# Side-chain replacements in an antibody Fv against a ribonuclease P protein

The target is the protein component of bacterial ribonuclease P: MSEALKKTSRLLEKADYEHVFKKGLRHHGKYFLVIVCPNELETARVGVVVSRKVSPRAVVRNQIKRQIRESFRRKKNLLKGLDFVVVAKNAAAGIDRLTLRSSLESYWRKNSDNVY

The starting Fv, numbered sequentially along each chain: VH: EVQLQESGPSLVKPSQTLSLTCSVTGDSVEDDDHSWIRKFPGNKLEYMGYITADGEAVYHPSLKSRISITRDTSKNQHYLQLSSVTTEDTATYYCANDPRMYWGEGTLVTVSA VL: DIVLTQSPATLSVTPGDSVSLSCRASQSIDMMLHWYQQKSHESPRLLIKYARIRRSGIPSRFSGSGSGTDFTLSINSVETEDFGMYFCQQVLKEIRTFGGGTKLEIK

Modelled complex:
Amino acid sequence: MSEALKKTSRLLEKADYEHVFKKGLRHHGKYFLVIVCPNELETARVGVVVSRKVSPRAVVRNQIKRQIRESFRRKKNLLKGLDFVVVAKNAAAGIDRLTLRSSLESYWRKNSDNVY
Amino acid sequence: EVQLQESGPSLVKPSQTLSLTCSVTGDSVEDDDHSWIRKFPGNKLEYMGYITADGEAVYHPSLKSRISITRDTSKNQHYLQLSSVTTEDTATYYCANDPRMYWGEGTLVTVSA
Amino acid sequence: DIVLTQSPATLSVTPGDSVSLSCRASQSIDMMLHWYQQKSHESPRLLIKYARIRRSGIPSRFSGSGSGTDFTLSINSVETEDFGMYFCQQVLKEIRTFGGGTKLEIK
């Protein structure tokens, strides 16, 4: 089954990124800065930032972006009402895929707002 | 399954340094931001500061000259040091993690001559 | 610093009553506000995050509303275990601040 992340679950507009950067709550991890901001939607959305300072190689940056989006997609139904921006840190480039995914899934679980 | 536990002396004399330890189980201090919060007599809460998952500390401006928050990742612990204490620093001290905001049980520290 | 003003300071009620607790911020914090409960001799417990999102495990009688500067925690049909202190916390700034609290006590 394809689990590709739909456009409705992505931050697409510059203004949405700027709002999260300006108003969001920052959580620093070893590999990622995760910024969370409530939205007024029925969905969760994610924006992804992987700069050339993390890696000059586009294939590496795209692999990191894919890991962020794939992990978010699997948890997004538990994150409704929240916008996220995930900023990769330099350390993310040198780390195996399983460790990156585990780190990201920990953040999603910690931000879950499932109502009891 | 995350548990946080404060430890340290319950009595400290004025002008000394208050030193507290937060021990974390069920999670890694490298995975979250970790904060120190205190509750004064009269139920006023003060967010003292935090240390990020990558080891950078941020402090309340009123405490910046005398507070230090550090960690030891091999022990899965983080620490509060507050120098030059006065009786006004008497409070219950809590450690907490972020974003899930689990709090430790708190430890009462009395500053008295 | 962002100042949070909670009112009333004390709210005396009978179990079964519905109540509202107010938190007002000195400047707009959008929805960046958390609500905590603290019972005597216990650590604070997060009830509501981001003004209106109930944390997993919190009873549905608790709800939050508001945005900007005016926020409300509502408890529909207070139960005996609900008595204690309630604090709001702004989470917009890196150094968070708390309100002065509202004591919910039995009439």

All structures and binding outcomes here come from computation, not from experiment.

## Step 1: M to L at VL position 32

Replacing M with L at VL position 32, in CDR-L1, is computed to be unfavorable. In the template, the best design so far, this methionine lies against target G24, L25 and P38. The leucine variant cannot be placed reliably on the target. Both residues are hydrophobic, so the spot may need methionine's flexible, unbranched shape.

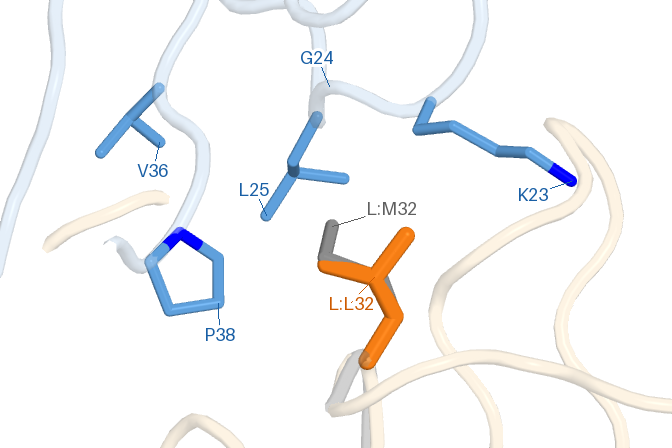
M to L at VL 32, overlaid on the earlier pose near target G24, L25 and P38, with the old side chain gray, the new one orange and target residues blue. The close-ups each come from a single predicted structure, whose polar contacts are dashed; the description keeps to bonds found in a majority of the models.

## Step 2: R to Y at VL position 52 and R to G at VL position 96

With R to Y at VL position 52 and R to G at VL position 96, the design ranks worse. R52, in CDR-L2, hydrogen bonds to the backbone of target N39, while R96, in CDR-L3, only grazes target L25. The variant's binding mode is uncertain, and neither replacement can be blamed separately.

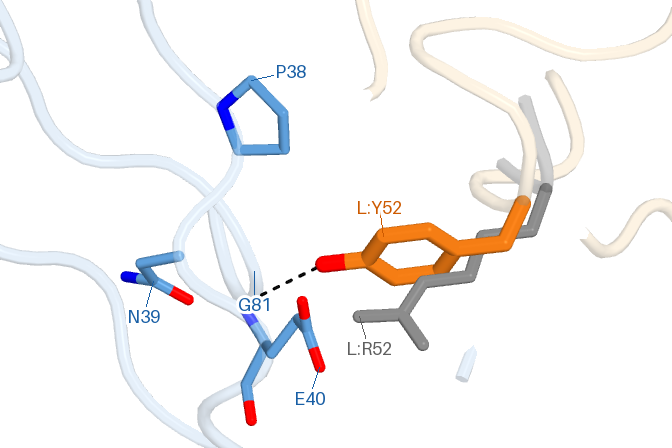
R to Y at VL 52, near target P38, N39 and E40.

## Step 3: R to K at VH position 100

R to K at VH position 100, in CDR-H3, is expected to reduce affinity. The arginine rests against target K110. Lysine keeps the positive charge, yet no dependable model of the complex emerges. The contacts do not explain this result.

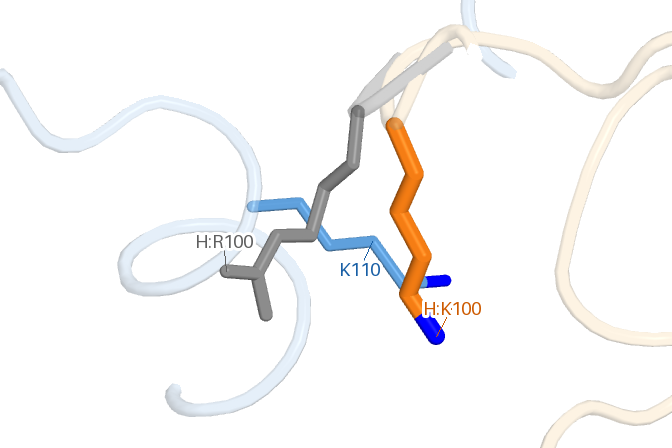
R to K at VH 100, beside target K110.

## Step 4: D to Y at VH position 98

A predicted gain follows from D to Y at VH position 98, in CDR-H3. The aspartate hydrogen bonds to target H27, whereas the tyrosine lies against L25 on the same target strand. Covering a leucine with an aromatic ring is plausibly worth more than the polar contact. Elsewhere, VL D30 loses its close packing with target K23 but keeps their salt bridge. This design becomes the template.

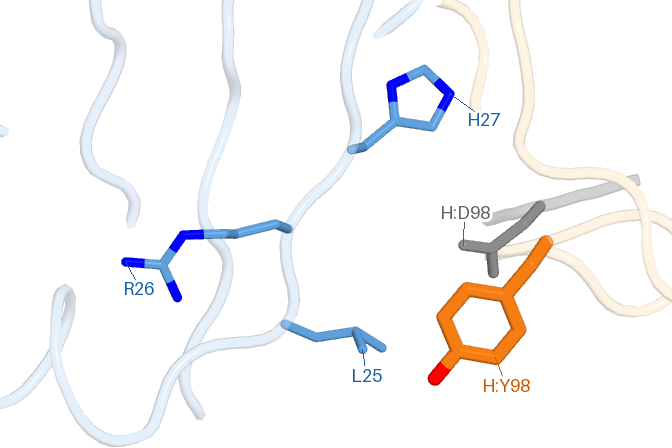
D to Y at VH 98, with target L25, R26 and H27.

## Step 5: Y to W at VL position 50

The variant with Y to W at VL position 50 is predicted to bind far worse. This CDR-L2 tyrosine sits on a nonpolar patch formed by target P38 and L82. With tryptophan the complex is poorly defined, perhaps because the larger ring system does not fit a space that suits tyrosine.

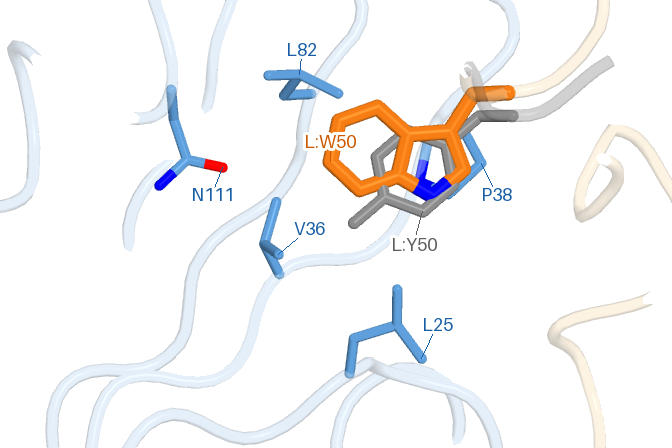
Y to W at VL 50, among target L25, V36, P38 and L82.

## Step 6: D to G at VL position 30

D to G at VL position 30, in CDR-L1, brings a large predicted loss. The aspartate forms a salt bridge with K23, on a target helix, and the glycine variant finds no convincing orientation. Glycine offers no side chain to this surface and may also loosen the loop.

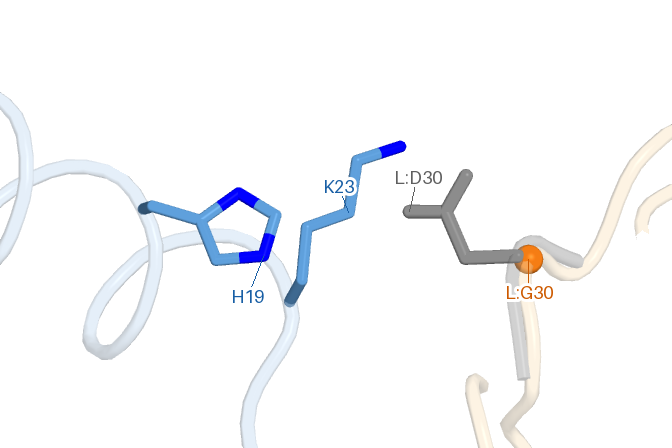
D to G at VL 30, near target H19 and K23.

## Step 7: D to Y at VH position 54

Changing D to Y at VH position 54, in CDR-H2, is computed to be strongly unfavorable. The aspartate touches target H28 and pairs with the charge of target K89. The variant cannot be positioned with confidence. Tyrosine is neutral and much bulkier, so lost charge pairing, crowding or both could be responsible.

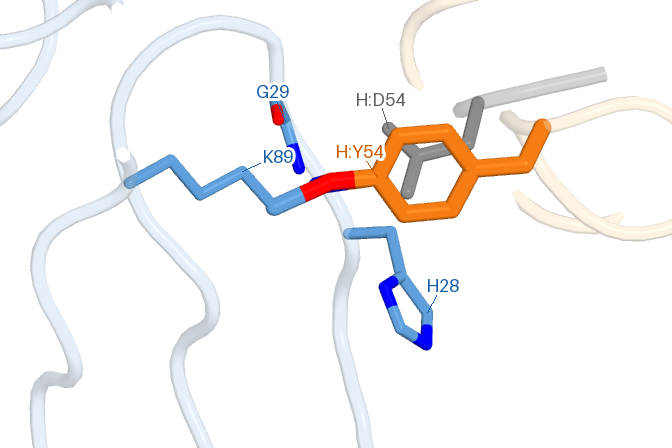
D to Y at VH 54, with target H28, G29 and K89.

## Step 8: M to L at VL position 31

M to L at VL position 31, in CDR-L1, leaves predicted affinity about unchanged. Methionine spans target P38, N39 and E40, while leucine keeps only P38. The hydrogen bond from VL R52 to the target N39 backbone also disappears. These contacts seem to be dispensable here, and the template stays as it is.

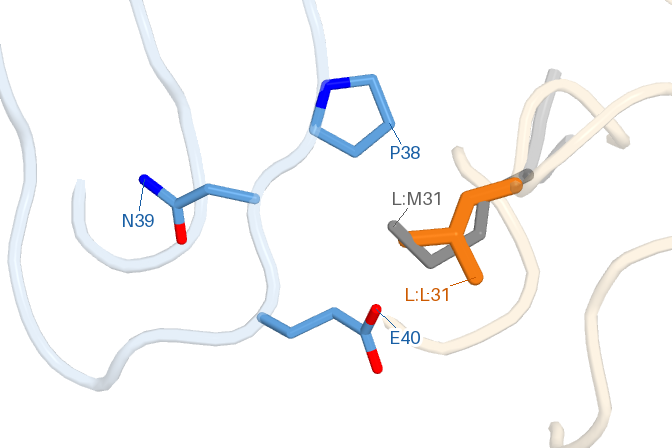
M to L at VL 31, beside target P38, N39 and E40.

## Step 9: D to Y at VL position 30 and M to K at VL position 31

Together, D to Y at VL position 30 and M to K at VL position 31 are expected to enhance affinity greatly. Y30 gives up the salt bridge but lies against target H19, K23, C37 and P38, and hydrogen bonds to the P38 backbone. K31 retains contact with target P38 and E40, though not N39. Nearby, VL R52 gains a hydrogen bond to the target L41 backbone, and VL R54 meets target V115.

Set beside the glycine result, this suggests that position 30 needs a side chain that engages the target, though not necessarily an acid. Lysine may also suit the acidic E40. Neither replacement is tested alone, so the credit belongs to the pair, and both enter the template.

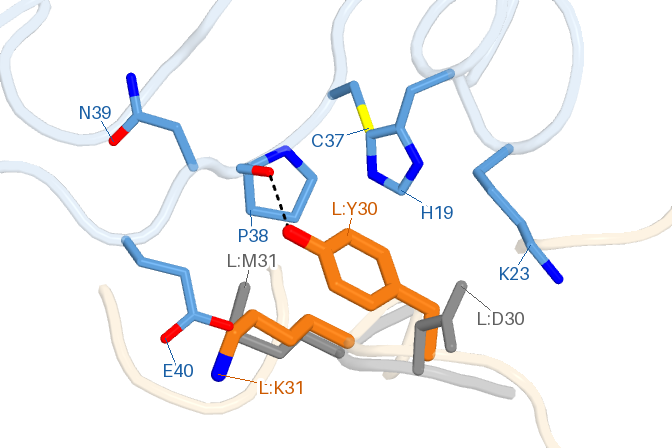
D to Y at VL 30 and M to K at VL 31, with target H19, K23, C37, P38 and E40.

## Step 10: R to E at VH position 100

With R to E at VH position 100, the design ranks about level with the template. The arginine touches target K110, but glutamate makes no lasting target contact despite its complementary charge. VH E30 gains a salt bridge to target K30, and VH A53 reaches target G29. Meanwhile VH P99 loses target K110 and N111, and VL R52 loses its bond to target L41.

These shifts may cancel, and arginine is retained. Since lysine fares worse and glutamate does not, no simple charge rule describes this position.

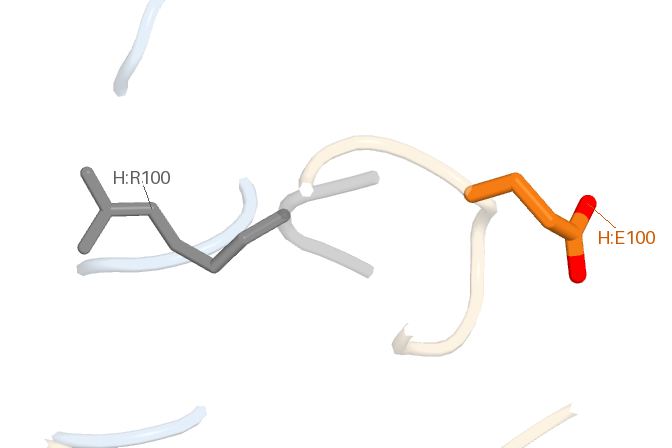
R to E at VH 100, with the old binder overlaid on the new pose and no target residue close enough to draw.

## Step 11: Y to G at VL position 50 and R to F at VL position 54

The combination of Y to G at VL position 50 and R to F at VL position 54 ranks far worse. In the template, Y50 covers target L25, V36, P38 and L82, while R54 touches target V115 and shares a backbone hydrogen bond with it. The variant yields no trustworthy complex. Stripping the ring from a nonpolar patch is a plausible cause, but the two CDR-L2 replacements cannot be separated.

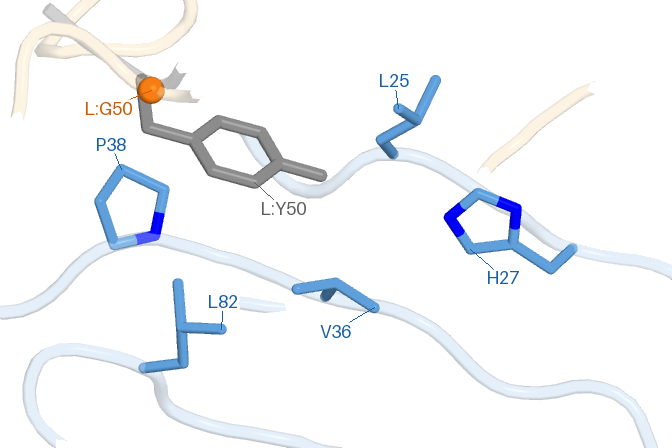
Y to G at VL 50, overlaid on the earlier pose near target L25, V36, P38 and L82.

## Step 12: I to F at VL position 53

I to F at VL position 53, in CDR-L2, is computed to be favorable. Isoleucine contacts target L82 and N114, and phenylalanine keeps both while extending to G81. A flat ring can approach the backbone closely at a glycine, which may explain the gain. It comes despite lost contacts between VH P99 and target N111, VL R52 and target L41, and VL R54 and target V115. F53 is carried forward.

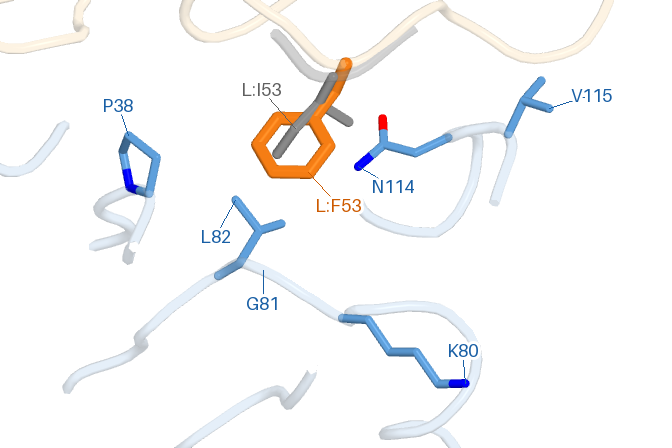
I to F at VL 53, with target G81, L82 and N114.

## Step 13: D to H at VH position 33

The design with D to H at VH position 33, in CDR-H1, is predicted to bind better. Aspartate only brushes the target strand at R26, H27 and H28. Histidine settles against target H27 and H28 and hydrogen bonds to the H28 backbone. Its ring probably helps by supplying both a packing surface and a polar partner. The replacement joins the template.

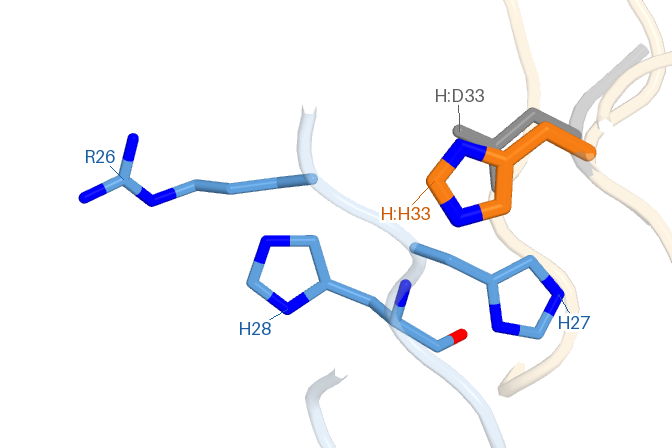
D to H at VH 33, along target R26, H27 and H28.

## Step 14: M to Q at VL position 32

M to Q at VL position 32 is expected to reduce affinity sharply. Methionine still lies against target G24, L25 and P38, and the glutamine variant has no well-defined binding mode. Glutamine has a similar reach but ends in a polar amide. Taken with the leucine result, this suggests a need for both nonpolar character and an unbranched shape.

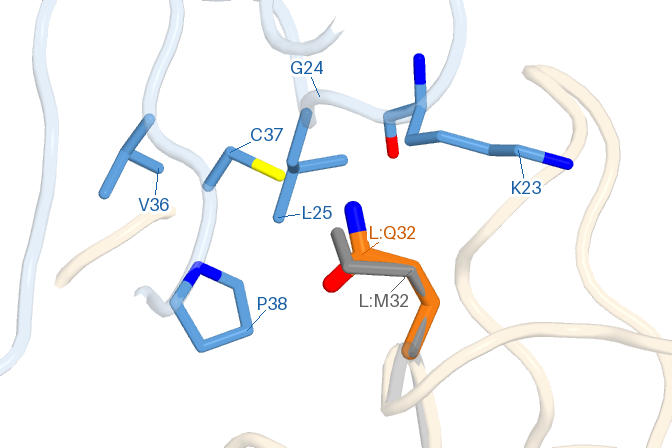
M to Q at VL 32, overlaid on the earlier pose near target G24, L25 and P38.

## Step 15: D to Q at VH position 27

A large predicted loss accompanies D to Q at VH position 27, in CDR-H1. The aspartate forms a salt bridge with K110, on a target helix, whereas glutamine holds no persistent contact with the target. The negative charge appears to be what makes this position useful.

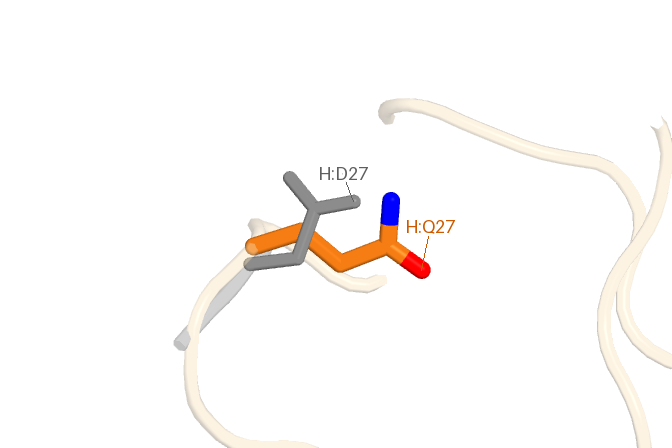
D to Q at VH 27, with the old binder overlaid on the new pose and no target residue near enough to show.

## Step 16: R to K at VL position 54

R to K at VL position 54 is computed to be essentially neutral. Arginine only skims target D113, N114 and Y116, and lysine is similarly loose beside D113, N114 and V115. Such light contact with the target's C-terminal tail probably gives little reason to prefer either basic residue. The template keeps arginine.

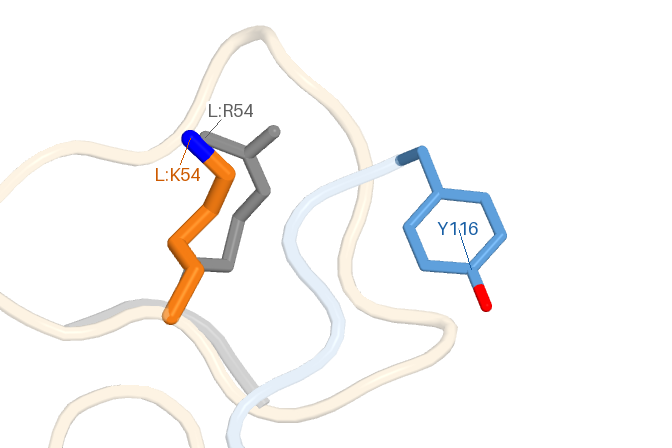
R to K at VL 54, near target Y116.

## Step 17: P to R at VH position 99

Replacing P with R at VH position 99, in CDR-H3, ranks far worse. Proline nestles against target H27, Y107 and K110, and the arginine variant cannot be placed reliably. A long cationic side chain may crowd this space and repel K110, and the loop may also miss proline's rigidity.

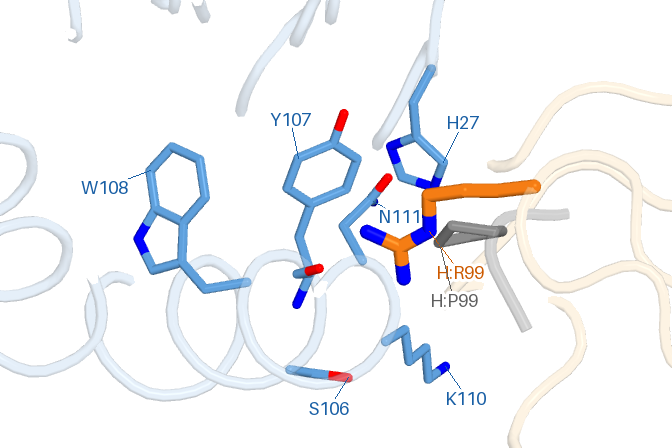
P to R at VH 99, overlaid on the earlier pose near target H27, Y107 and K110.

## The final design

The best design overall is the one from step 13. It carries D to H at position 33 and D to Y at position 98 in VH. In VL it carries D to Y at position 30, M to K at position 31 and I to F at position 53. It is predicted to bind far better than the starting Fv, and its interface is modelled with confidence.

Its sequence: VH: EVQLQESGPSLVKPSQTLSLTCSVTGDSVEDDHHSWIRKFPGNKLEYMGYITADGEAVYHPSLKSRISITRDTSKNQHYLQLSSVTTEDTATYYCANYPRMYWGEGTLVTVSA VL: DIVLTQSPATLSVTPGDSVSLSCRASQSIYKMLHWYQQKSHESPRLLIKYARFRRSGIPSRFSGSGSGTDFTLSINSVETEDFGMYFCQQVLKEIRTFGGGTKLEIK

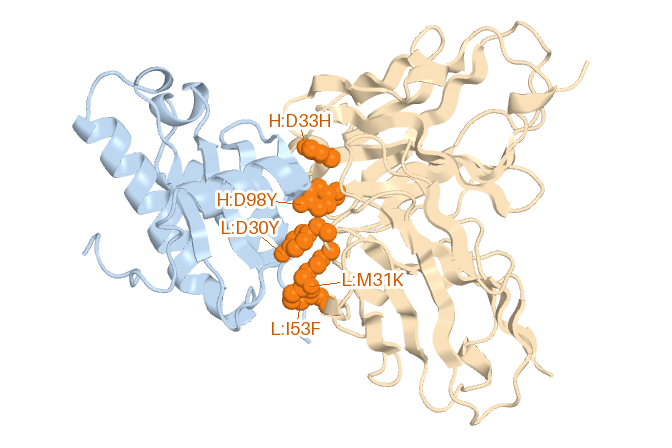
The whole final complex, with the target pale blue, the binder pale orange and the side chains that differ from the start as orange spheres.

## What the predictions favor

The predictions favor fitted rings and nonpolar side chains over the target surface around L25, P38 and L82. VL Y50 covers its center, VL M32 fits against G24, L25 and P38, and VL F53 extends over G81 and L82. VL Y30, favored together with VL K31, links target H19 and K23 to P38. Along the target strand from L25 to H28, VH Y98 and VH H33 are preferred to aspartates.

Acidic residues are favored where they meet particular target lysines: VH D27 with K110, which VH D32 also engages, and VH D54 with K89. The compact VH P99 suits the space between target H27, Y107 and K110.

The replacements to avoid are those that remove the charge at VH 27 or 54, put a branched or polar residue at VL 32, enlarge the ring at VL 50, strip the side chain from VL 30, or put arginine at VH 99. Lysine at VH 100 is also disfavored, for no clear reason. Conservative replacements at VL 31 and VL 54 make little predicted difference.